A Minibinder for a Polymerase Nucleotidyl Transferase Domain

A tyrosine, offering a broad ring and a polar hydroxyl, marks this site on a polymerase nucleotidyl transferase domain-containing protein from Betaproteobacteria. Leucines and a valine share its helix, and nearby lie a strand bearing an aspartate and a small turn of glycine and serine. The binder is a helical protein of 90 residues.

Target sequence: MGTLDTLHSKRKEILDTAARHGARNVRVFGSVARGSDTDESDIDLLVEFEPDRSLYDLVGLQLDIESLLGRRADVVTEGSLSTYLRERVLAEAFPL

Starting binder: MKSDLERAKSLSEREIEALIKKAGKILIQKHGYTEEQIKAIPNYYKKLYERDEKEFEEEMEEVENNPNLSKELRKFMLGIMVYLLEYKKR

This is the structural model for those sequences.
């Protein structure tokens, strides 16, 4: 089963986990979004947090996603990216 | 609402290691720090902790209350100091 298929099969669990941490609008980017991923690729997720959430919530979400998927994950927000990276990430990201 | 110091002290060892790593990455990618600068900060606090525990505790309070630190830098520094205090005692 490919990485994107795995993400879709666990979509509800991923979104529920994000909601528990105050995160919404979960999108996939990076090698998985481009279709160039391998089984060793990180799972790159872009999320939006409710107000008054912080890096503490992002780290908690990332760790829970890694536990859920059994793979390394990289959770980011628009505000955590440089201007250059933000543009590239937003151009390729798509909803889970 | 909990302060950054209180939040950091409530984290497990795994969580605080993840916080330190993520904050350091953001400092490099967004705030212009070099890897050498990011590696030097833990070494500084390790030496301070070993040399003078009261000065270390005063530094934690000073970092917590410093309005000139970015959110990421404050969390990175406090994360390291809490990690040393709670999980890497010497």
């Amino acid at each position: 089963m490919g990485t994107l298929d795995t993400l879709h099969s666990k979509r509800k669990e991923i979104l529920d986990t994000a909601a528990r941490h105050g995160a919404r609008n979960v999108r996939v980017f990076g090698s998985v979004a481009r279709g160039s991923d391998t089984d060793e690729s990180d799972i790159d997720l872009l999320v939006e947090f409710e107000p008054d959430r912080s890096l503490y919530d992002l780290v908690g979400l990332q760790l829970d996603i890694e536990s859920l998927l059994g793979r390394r994950a990289d959770v980011v927000t628009e505000g955590s990216l440089s201007t250059y990276l933000r543009e590239r990430v937003l151009a390729e990201a798509f909803p889970l | 609402m909990k302060s950054d110091l209180e939040r950091a002290k409530s984290l497990s060892e795994r969580e605080i290691e993840a916080l330190i790593k993520k904050a350091g990455k953001i400092l490099i990618q967004k705030h212009g720090y070099t890897e050498e600068q990011i590696k030097a900060i833990p070494n500084y606090y390790k030496k301070l902790y070993e040399r003078d525990e009261k000065e270390f505790e005063e530094e934690m309070e000073e970092v917590e209350n410093n309005p000139n630190l970015s959110k990421e830098l404050r969390k990175f520094m406090l994360g390291i100091m809490v990690y040393l205090l709670e999980y890497k005692k010497r």

All structures here are models, and every effect on binding is predicted from them, not measured. Each step edits the reference, meaning the best design so far, and is judged against it. Residues belong to the binder unless identified as the target's.

1. Lys30, in helix 2, hydrogen-bonds to the backbone of target Gly79 and is changed to Glu. The calculation disfavors the edit, and the variant has no reliable pose. Lysine can donate a hydrogen bond to a backbone carbonyl and a carboxylate cannot, which may explain the loss.

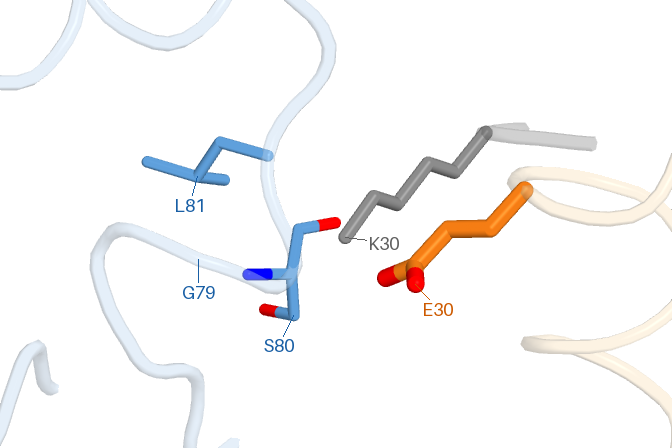
Lys30 to Glu near target Gly79, Ser80 and Leu81, with the old side chain gray, the new one orange and target residues blue. Each close-up shows one of several predicted models, with close polar atoms joined by dashes; the text goes by what most predictions agree on, which may be fewer bonds.

2. The edits are Leu19 to Ile, Lys22 to Arg and Lys75 to Tyr. Leu19 and Lys75, from helices 2 and 5, lie against target Leu55 and Tyr56, with Leu19 also reaching Val59. Lys22 rests on target Leu58, hydrogen-bonds to Gln62 and the Val75 backbone, and forms a salt bridge with Asp74. The set is strongly disfavored by the calculation. Its placement is uncertain, and no single edit can be blamed.

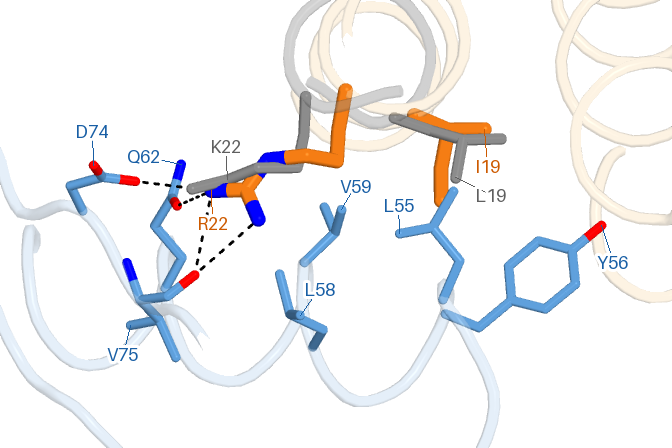
Lys22 to Arg and Leu19 to Ile among target Leu55, Tyr56, Gln62 and Asp74.

3. Leu84, in helix 5 and without lasting target contact, becomes Phe. The computed effect is neutral, so the reference stays. The ring also finds no partner, while Lys21 now lies near the like-charged target Arg72 at no evident net cost.

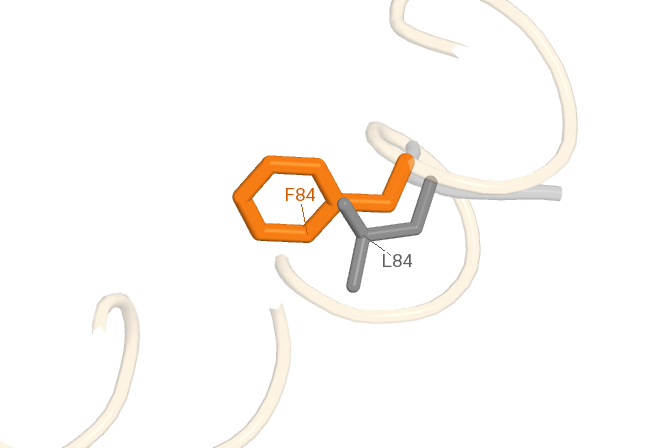
Leu84 to Phe, with no target residue near enough to draw.

4. This step changes Asp4 to Leu, Leu11 to Glu and Lys75 to Asn. All three original residues meet target Tyr56: Asp4 by hydrogen bonds from helix 1, Leu11 from the following loop, and Lys75 while also touching Leu55. The result is computed to be highly unfavorable, with no dependable pose. Replacing hydrocarbon with polar groups at 11 and 75 may leave the ring poorly covered.

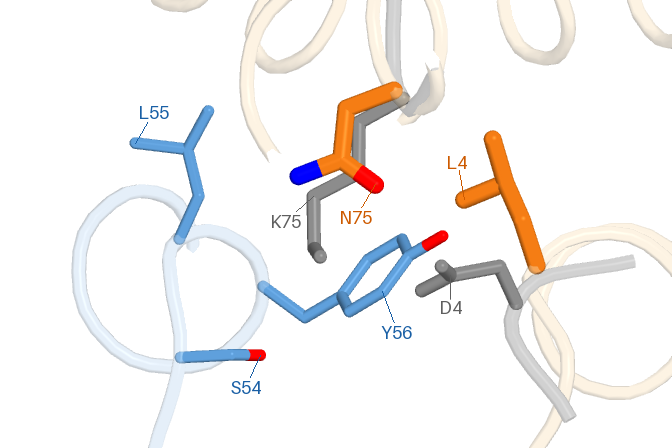
Lys75 to Asn and Asp4 to Leu near target Leu55 and Tyr56, overlaid on the reference pose.

5. Helix 1 receives Asp4 to Glu, Arg7 to Lys and Ala8 to Ser. Beside the hydrogen-bonding Asp4, Arg7 leans on target Tyr56 and Ala8 grazes it. The calculation strongly disfavors the trio and cannot place it with confidence. Charges are preserved, so shape may matter: lysine, for instance, lacks arginine's flat end for lying against a ring.

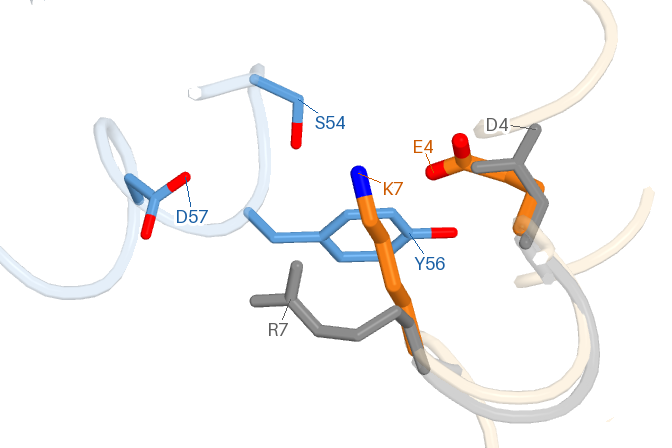
Arg7 to Lys and Asp4 to Glu near target Tyr56 and Asp57, overlaid on the reference pose.

6. Helix 5 receives Lys75 to Tyr, Glu86 to Arg and Tyr87 to Leu. Only Lys75 has regular partners, target Leu55 and Tyr56. The calculation favors the set, which becomes the reference. Tyr75 keeps both partners and the other two stay clear of the target. Lys22 gains target Leu55, while Asp4 retains only its backbone hydrogen bond to target Tyr56. An aromatic face plausibly suits this patch better than a flexible lysine, though the edit is not isolated.

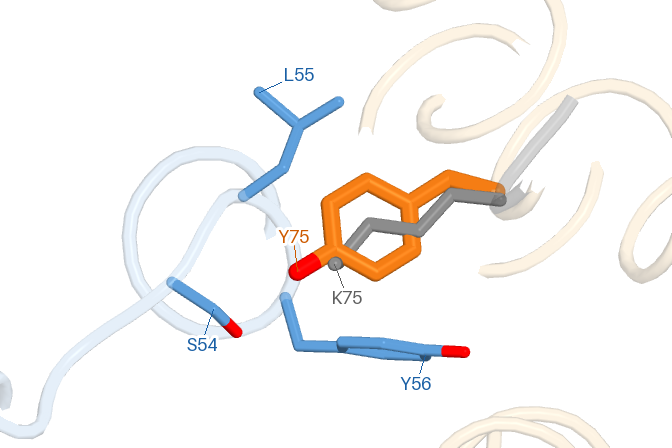
Lys75 to Tyr beside target Ser54, Leu55 and Tyr56.

7. Along helix 2 come Ala18 to Met, Lys22 to Trp, Lys25 to His and Gln29 to Gly. Ala18 sits against target Leu63, both lysines pair with target Asp74, and Gln29 brushes target Ser82. The combination is computed to be very unfavorable, and its pose is unresolved. Losing both positive partners of the aspartate while adding bulk is a plausible cause.

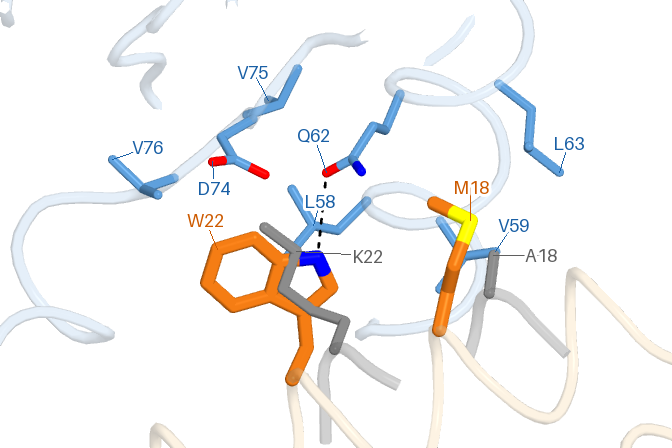
Lys22 to Trp and Ala18 to Met near target Gln62, Leu63 and Asp74.

8. Lys22 to Arg is tried alone. The lysine runs past target Leu55 and Leu58 to bond with Gln62, Asp74 and the Val75 backbone. The edit is strongly disfavored by the calculation, and no trustworthy pose emerges. Positive charge is evidently not enough: a compact ammonium group probably fits among these partners where a wide guanidinium does not. This edit could also account for step 2.

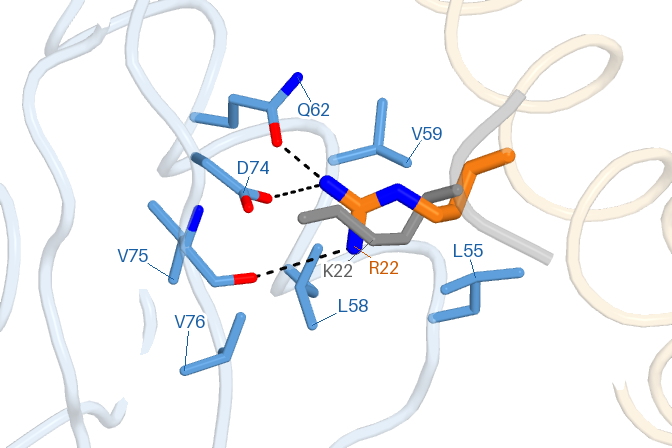
Lys22 to Arg among target Leu58, Gln62, Asp74 and Val75.

9. Glu15, which lies against target Leu63 from helix 2, becomes Trp. This is computed to be unfavorable. The indole keeps target Leu63 and adds Gly60, while Lys22 trades target Leu55 for Val59. The extra bulk may shift the helix, although the contacts give no clear explanation.

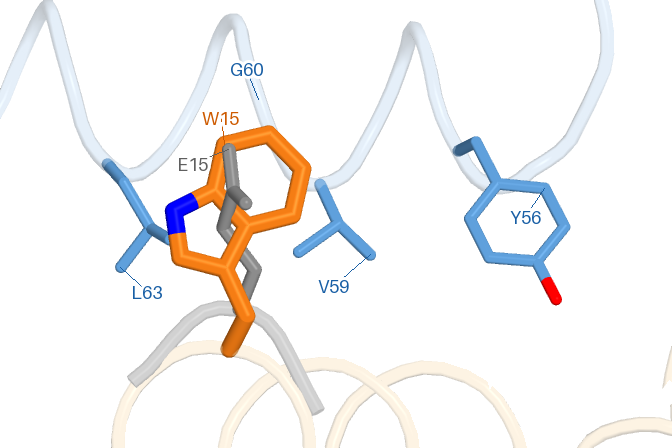
Glu15 to Trp near target Val59, Gly60 and Leu63.

10. The edits are Ala8 to Ile, Leu11 to Arg and Lys22 to Gln. The first two positions contact target Tyr56, and Lys22 holds its polar network around target Asp74. The calculation heavily disfavors the variant, leaving its position in doubt. Glutamine cannot make the salt bridge, and larger residues may also crowd the tyrosine.

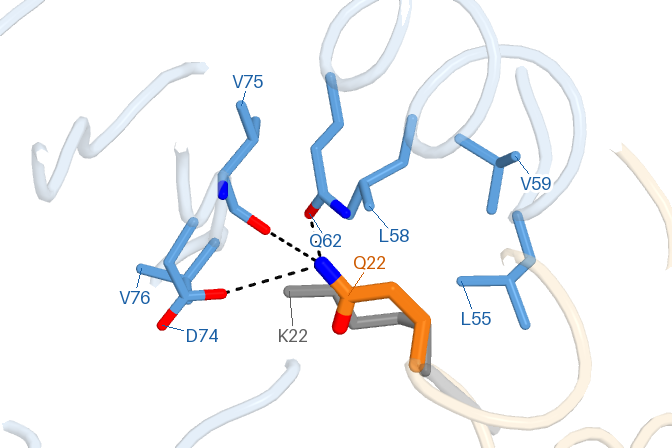
Lys22 to Gln near target Gln62, Asp74 and Val75.

11. Here Arg7 goes to His, Leu11 to Ile, Arg14 to Lys and Ala23 to Gly. Arg7 and Leu11 flank target Tyr56, Arg14 skims target Leu63 and Ser67, and Ala23 just reaches target Leu55. The group is computed to be highly unfavorable and yields no credible pose. A reshaped pocket for the tyrosine, or a helix loosened by glycine, could be responsible.

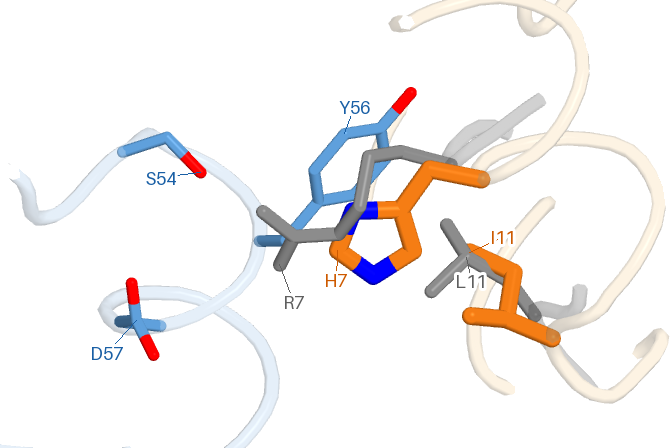
Arg7 to His and Leu11 to Ile near target Tyr56 and Asp57.

12. Lys25, salt-bridged to target Asp74, is changed to Ile. The calculation disfavors the edit. Isoleucine makes no lasting contact with the target, suggesting that this second lysine contributes even with Lys22 in place.

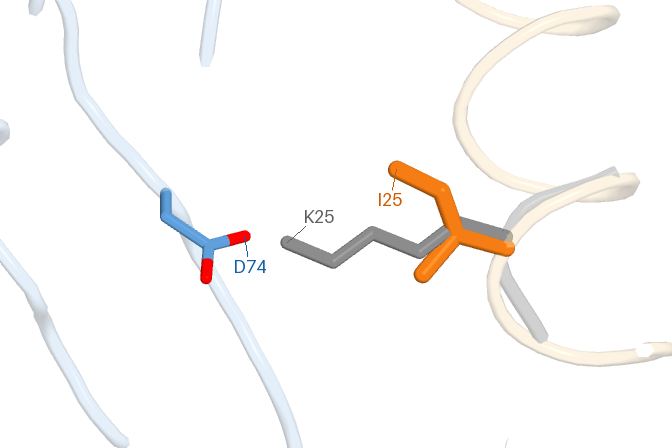
Lys25 to Ile near target Asp74.

13. The edits are Leu11 to Val, Ala23 to Ile, Lys25 to Arg and Ile26 to Thr. Their existing partners on the target are, respectively, Tyr56, Leu55 (lightly), Asp74, and Leu55 with Ser80. The outcome is computed to be very unfavorable, with an uncertain pose. Shorter side chains at 11 and 26 may leave gaps, but the causes cannot be separated.

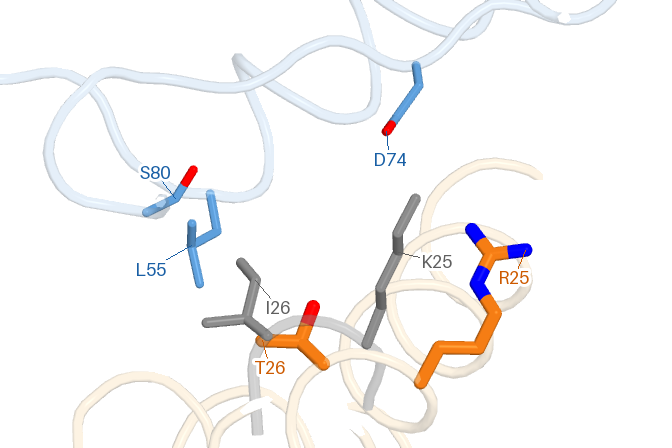
Ile26 to Thr and Lys25 to Arg near target Leu55, Asp74 and Ser80.

14. Met77, in helix 5, has no regular target contact and becomes Lys. The edit is strongly favored by the calculation and is carried forward. Lys77 also stays off the target. Target Val59 passes from Leu19 to Lys22, and Lys30 settles against target Gly79 while nearing the like-charged target Arg86. These small shifts do not explain so large a gain, which may arise indirectly through the binder's fold.

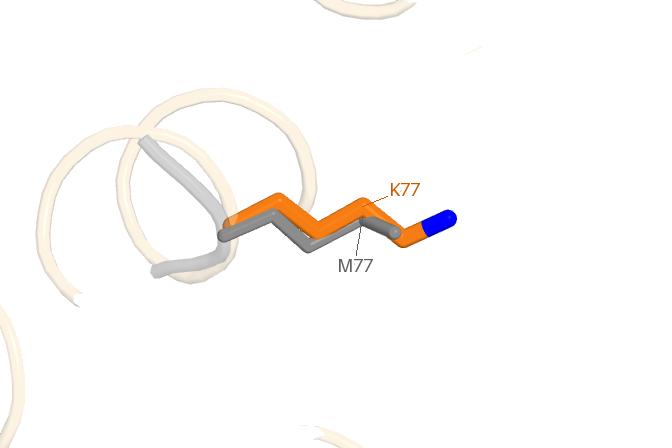
Met77 to Lys, with no target residue within drawing range.

15. This step combines Arg7 to Phe, Ile26 to Leu, Gln29 to Gly and Lys30 to Arg. Arg7 now both covers target Tyr56 and pairs with Asp57. Ile26 meets target Leu55 and Ser80, Gln29 target Leu85, and Lys30 target Gly79 and Ser80. The calculation strongly disfavors the set and offers no secure pose. Disturbing both ends of the interface, including a salt bridge, is a likely reason.

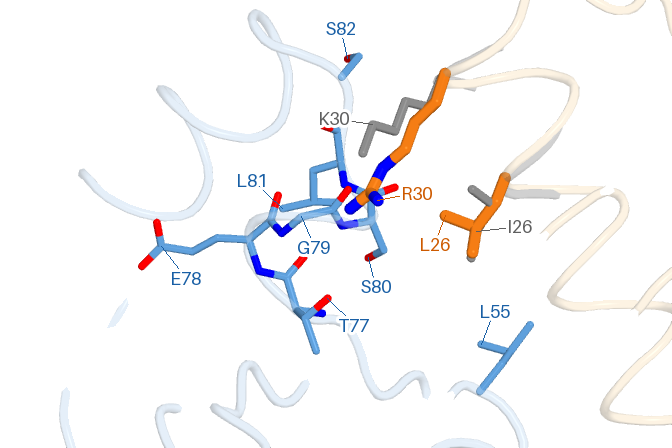
Lys30 to Arg and Ile26 to Leu near target Leu55, Gly79 and Ser80, overlaid on the reference pose.

16. The edits are Asp4 to Ser, Glu59 to Ala, Glu72 to Asp and Phe76 to Tyr. Only Asp4 engages the target, through a backbone hydrogen bond with Tyr56; the rest lie in helices 4 and 5. The set is computed to be favorable and becomes the reference. Ser4 keeps that bond, the others remain off the interface, and Lys30 no longer lies close to target Arg86. Less repulsion may help, but no one edit can claim the gain.

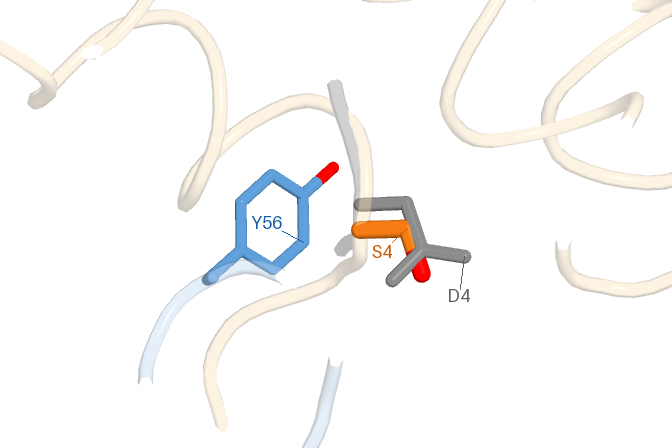
Asp4 to Ser beside target Tyr56.

17. Now Arg7 goes to Met, Ala8 to Lys, Ala18 to Thr and Lys22 to Glu. Arg7 and Ala8 adjoin target Tyr56, Ala18 meets target Val59 and Leu63, and Arg7 and Lys22 pair with target Asp57 and Asp74, respectively. The variant is heavily disfavored by the calculation and cannot be placed reliably. Neither salt bridge can survive, and Glu22 would probably repel target Asp74.

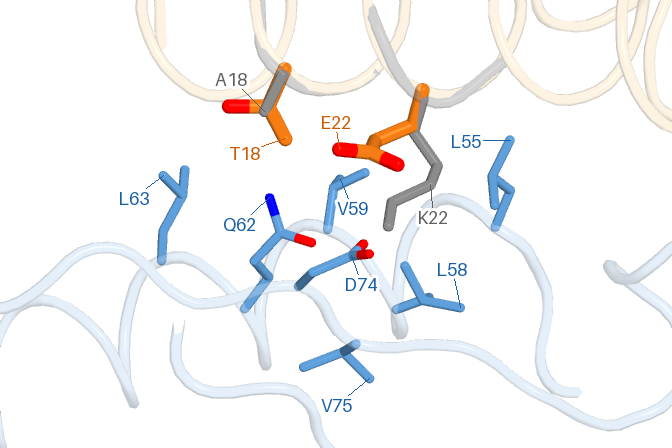
Lys22 to Glu and Ala18 to Thr near target Val59, Leu63 and Asp74, overlaid on the reference pose.

18. Ile26, seated against target Leu55 and Ser80, becomes Val. The edit is computed to be highly unfavorable. Valine loses target Leu55 and only grazes Ser80. One carbon shorter, it apparently cannot span the space that isoleucine fills.

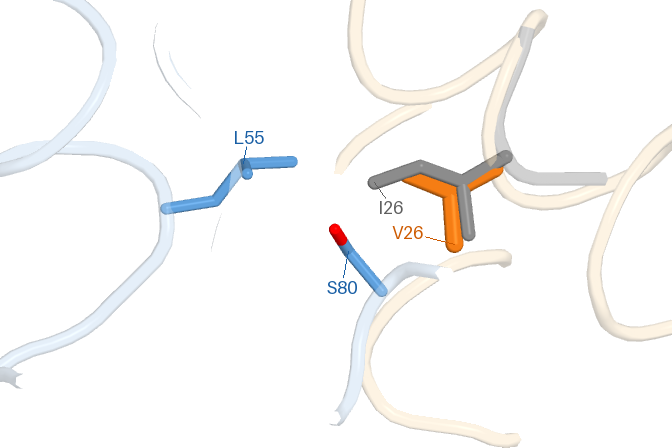
Ile26 to Val near target Leu55 and Ser80.

19. The edits are Ala23 to Val, Lys25 to Arg, Gln29 to Tyr and Lys30 to Ala. On the target, Ala23 brushes Leu55, Lys25 pairs with Asp74, Gln29 touches Leu85, and Lys30 bonds to the Gly79 backbone alongside Ser80 and Leu81. The calculation strongly disfavors the combination. Val23 presses on target Leu55 and Tyr29 on target Ser82, but Arg25 makes no salt bridge and Ala30 scarcely reaches the turn. Ala18 also loses target Val59, and Lys22 target Leu55. The new packing seemingly cannot repay these losses.

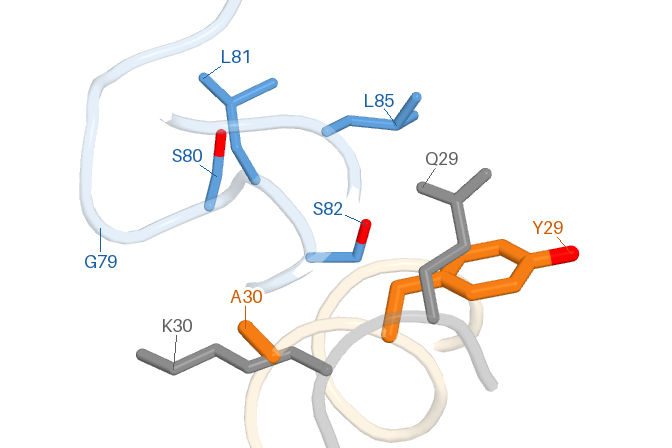
Lys30 to Ala and Gln29 to Tyr near target Gly79, Ser80, Ser82 and Leu85.

The best design is the reference from step 16, which also carries the edits of steps 6 and 14. The calculation strongly favors it over the start and predicts its interface with confidence.

Final binder: MKSSLERAKSLSEREIEALIKKAGKILIQKHGYTEEQIKAIPNYYKKLYERDEKEFEEAMEEVENNPNLSKDLRYYKLGIMVYLLRLKKR

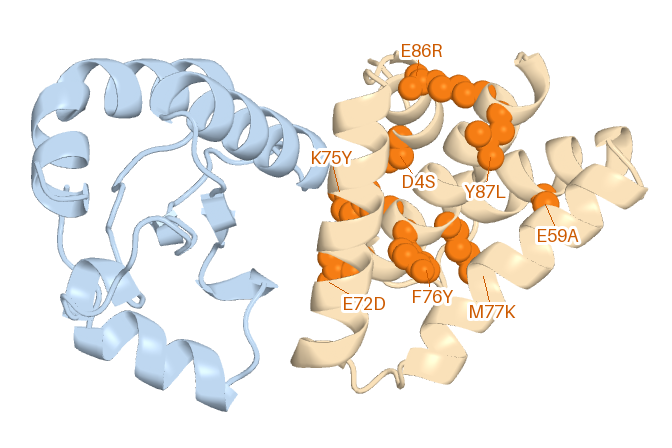
The final complex, with the target pale blue, the binder pale orange and side chains differing from the start as orange spheres.

The predictions favor a binder whose helix 2 keeps a close fit to this target. They call for lysine at 22, where even arginine is disfavored, to meet target Gln62, Asp74 and the Val75 backbone. They also prefer a second lysine at 25 for target Asp74, the full reach of isoleucine at 26 for target Leu55 and Ser80, and lysine at 30 for the target Gly79 backbone.

Around target Tyr56, the favored arrangement is Ser4, Arg7, Ala8, Leu11, Leu19 and Tyr75, with Arg7 also pairing with target Asp57, while the small Ala18 faces target Val59 and Leu63. These preferences are less certain because the positions change only in groups. Away from the interface, lysine is predicted to serve much better than methionine at 77. The predictions argue against an acid at 30, tryptophan at 15, a shorter side chain at 26, and giving up the lysines' polar bonds for extra hydrophobic surface.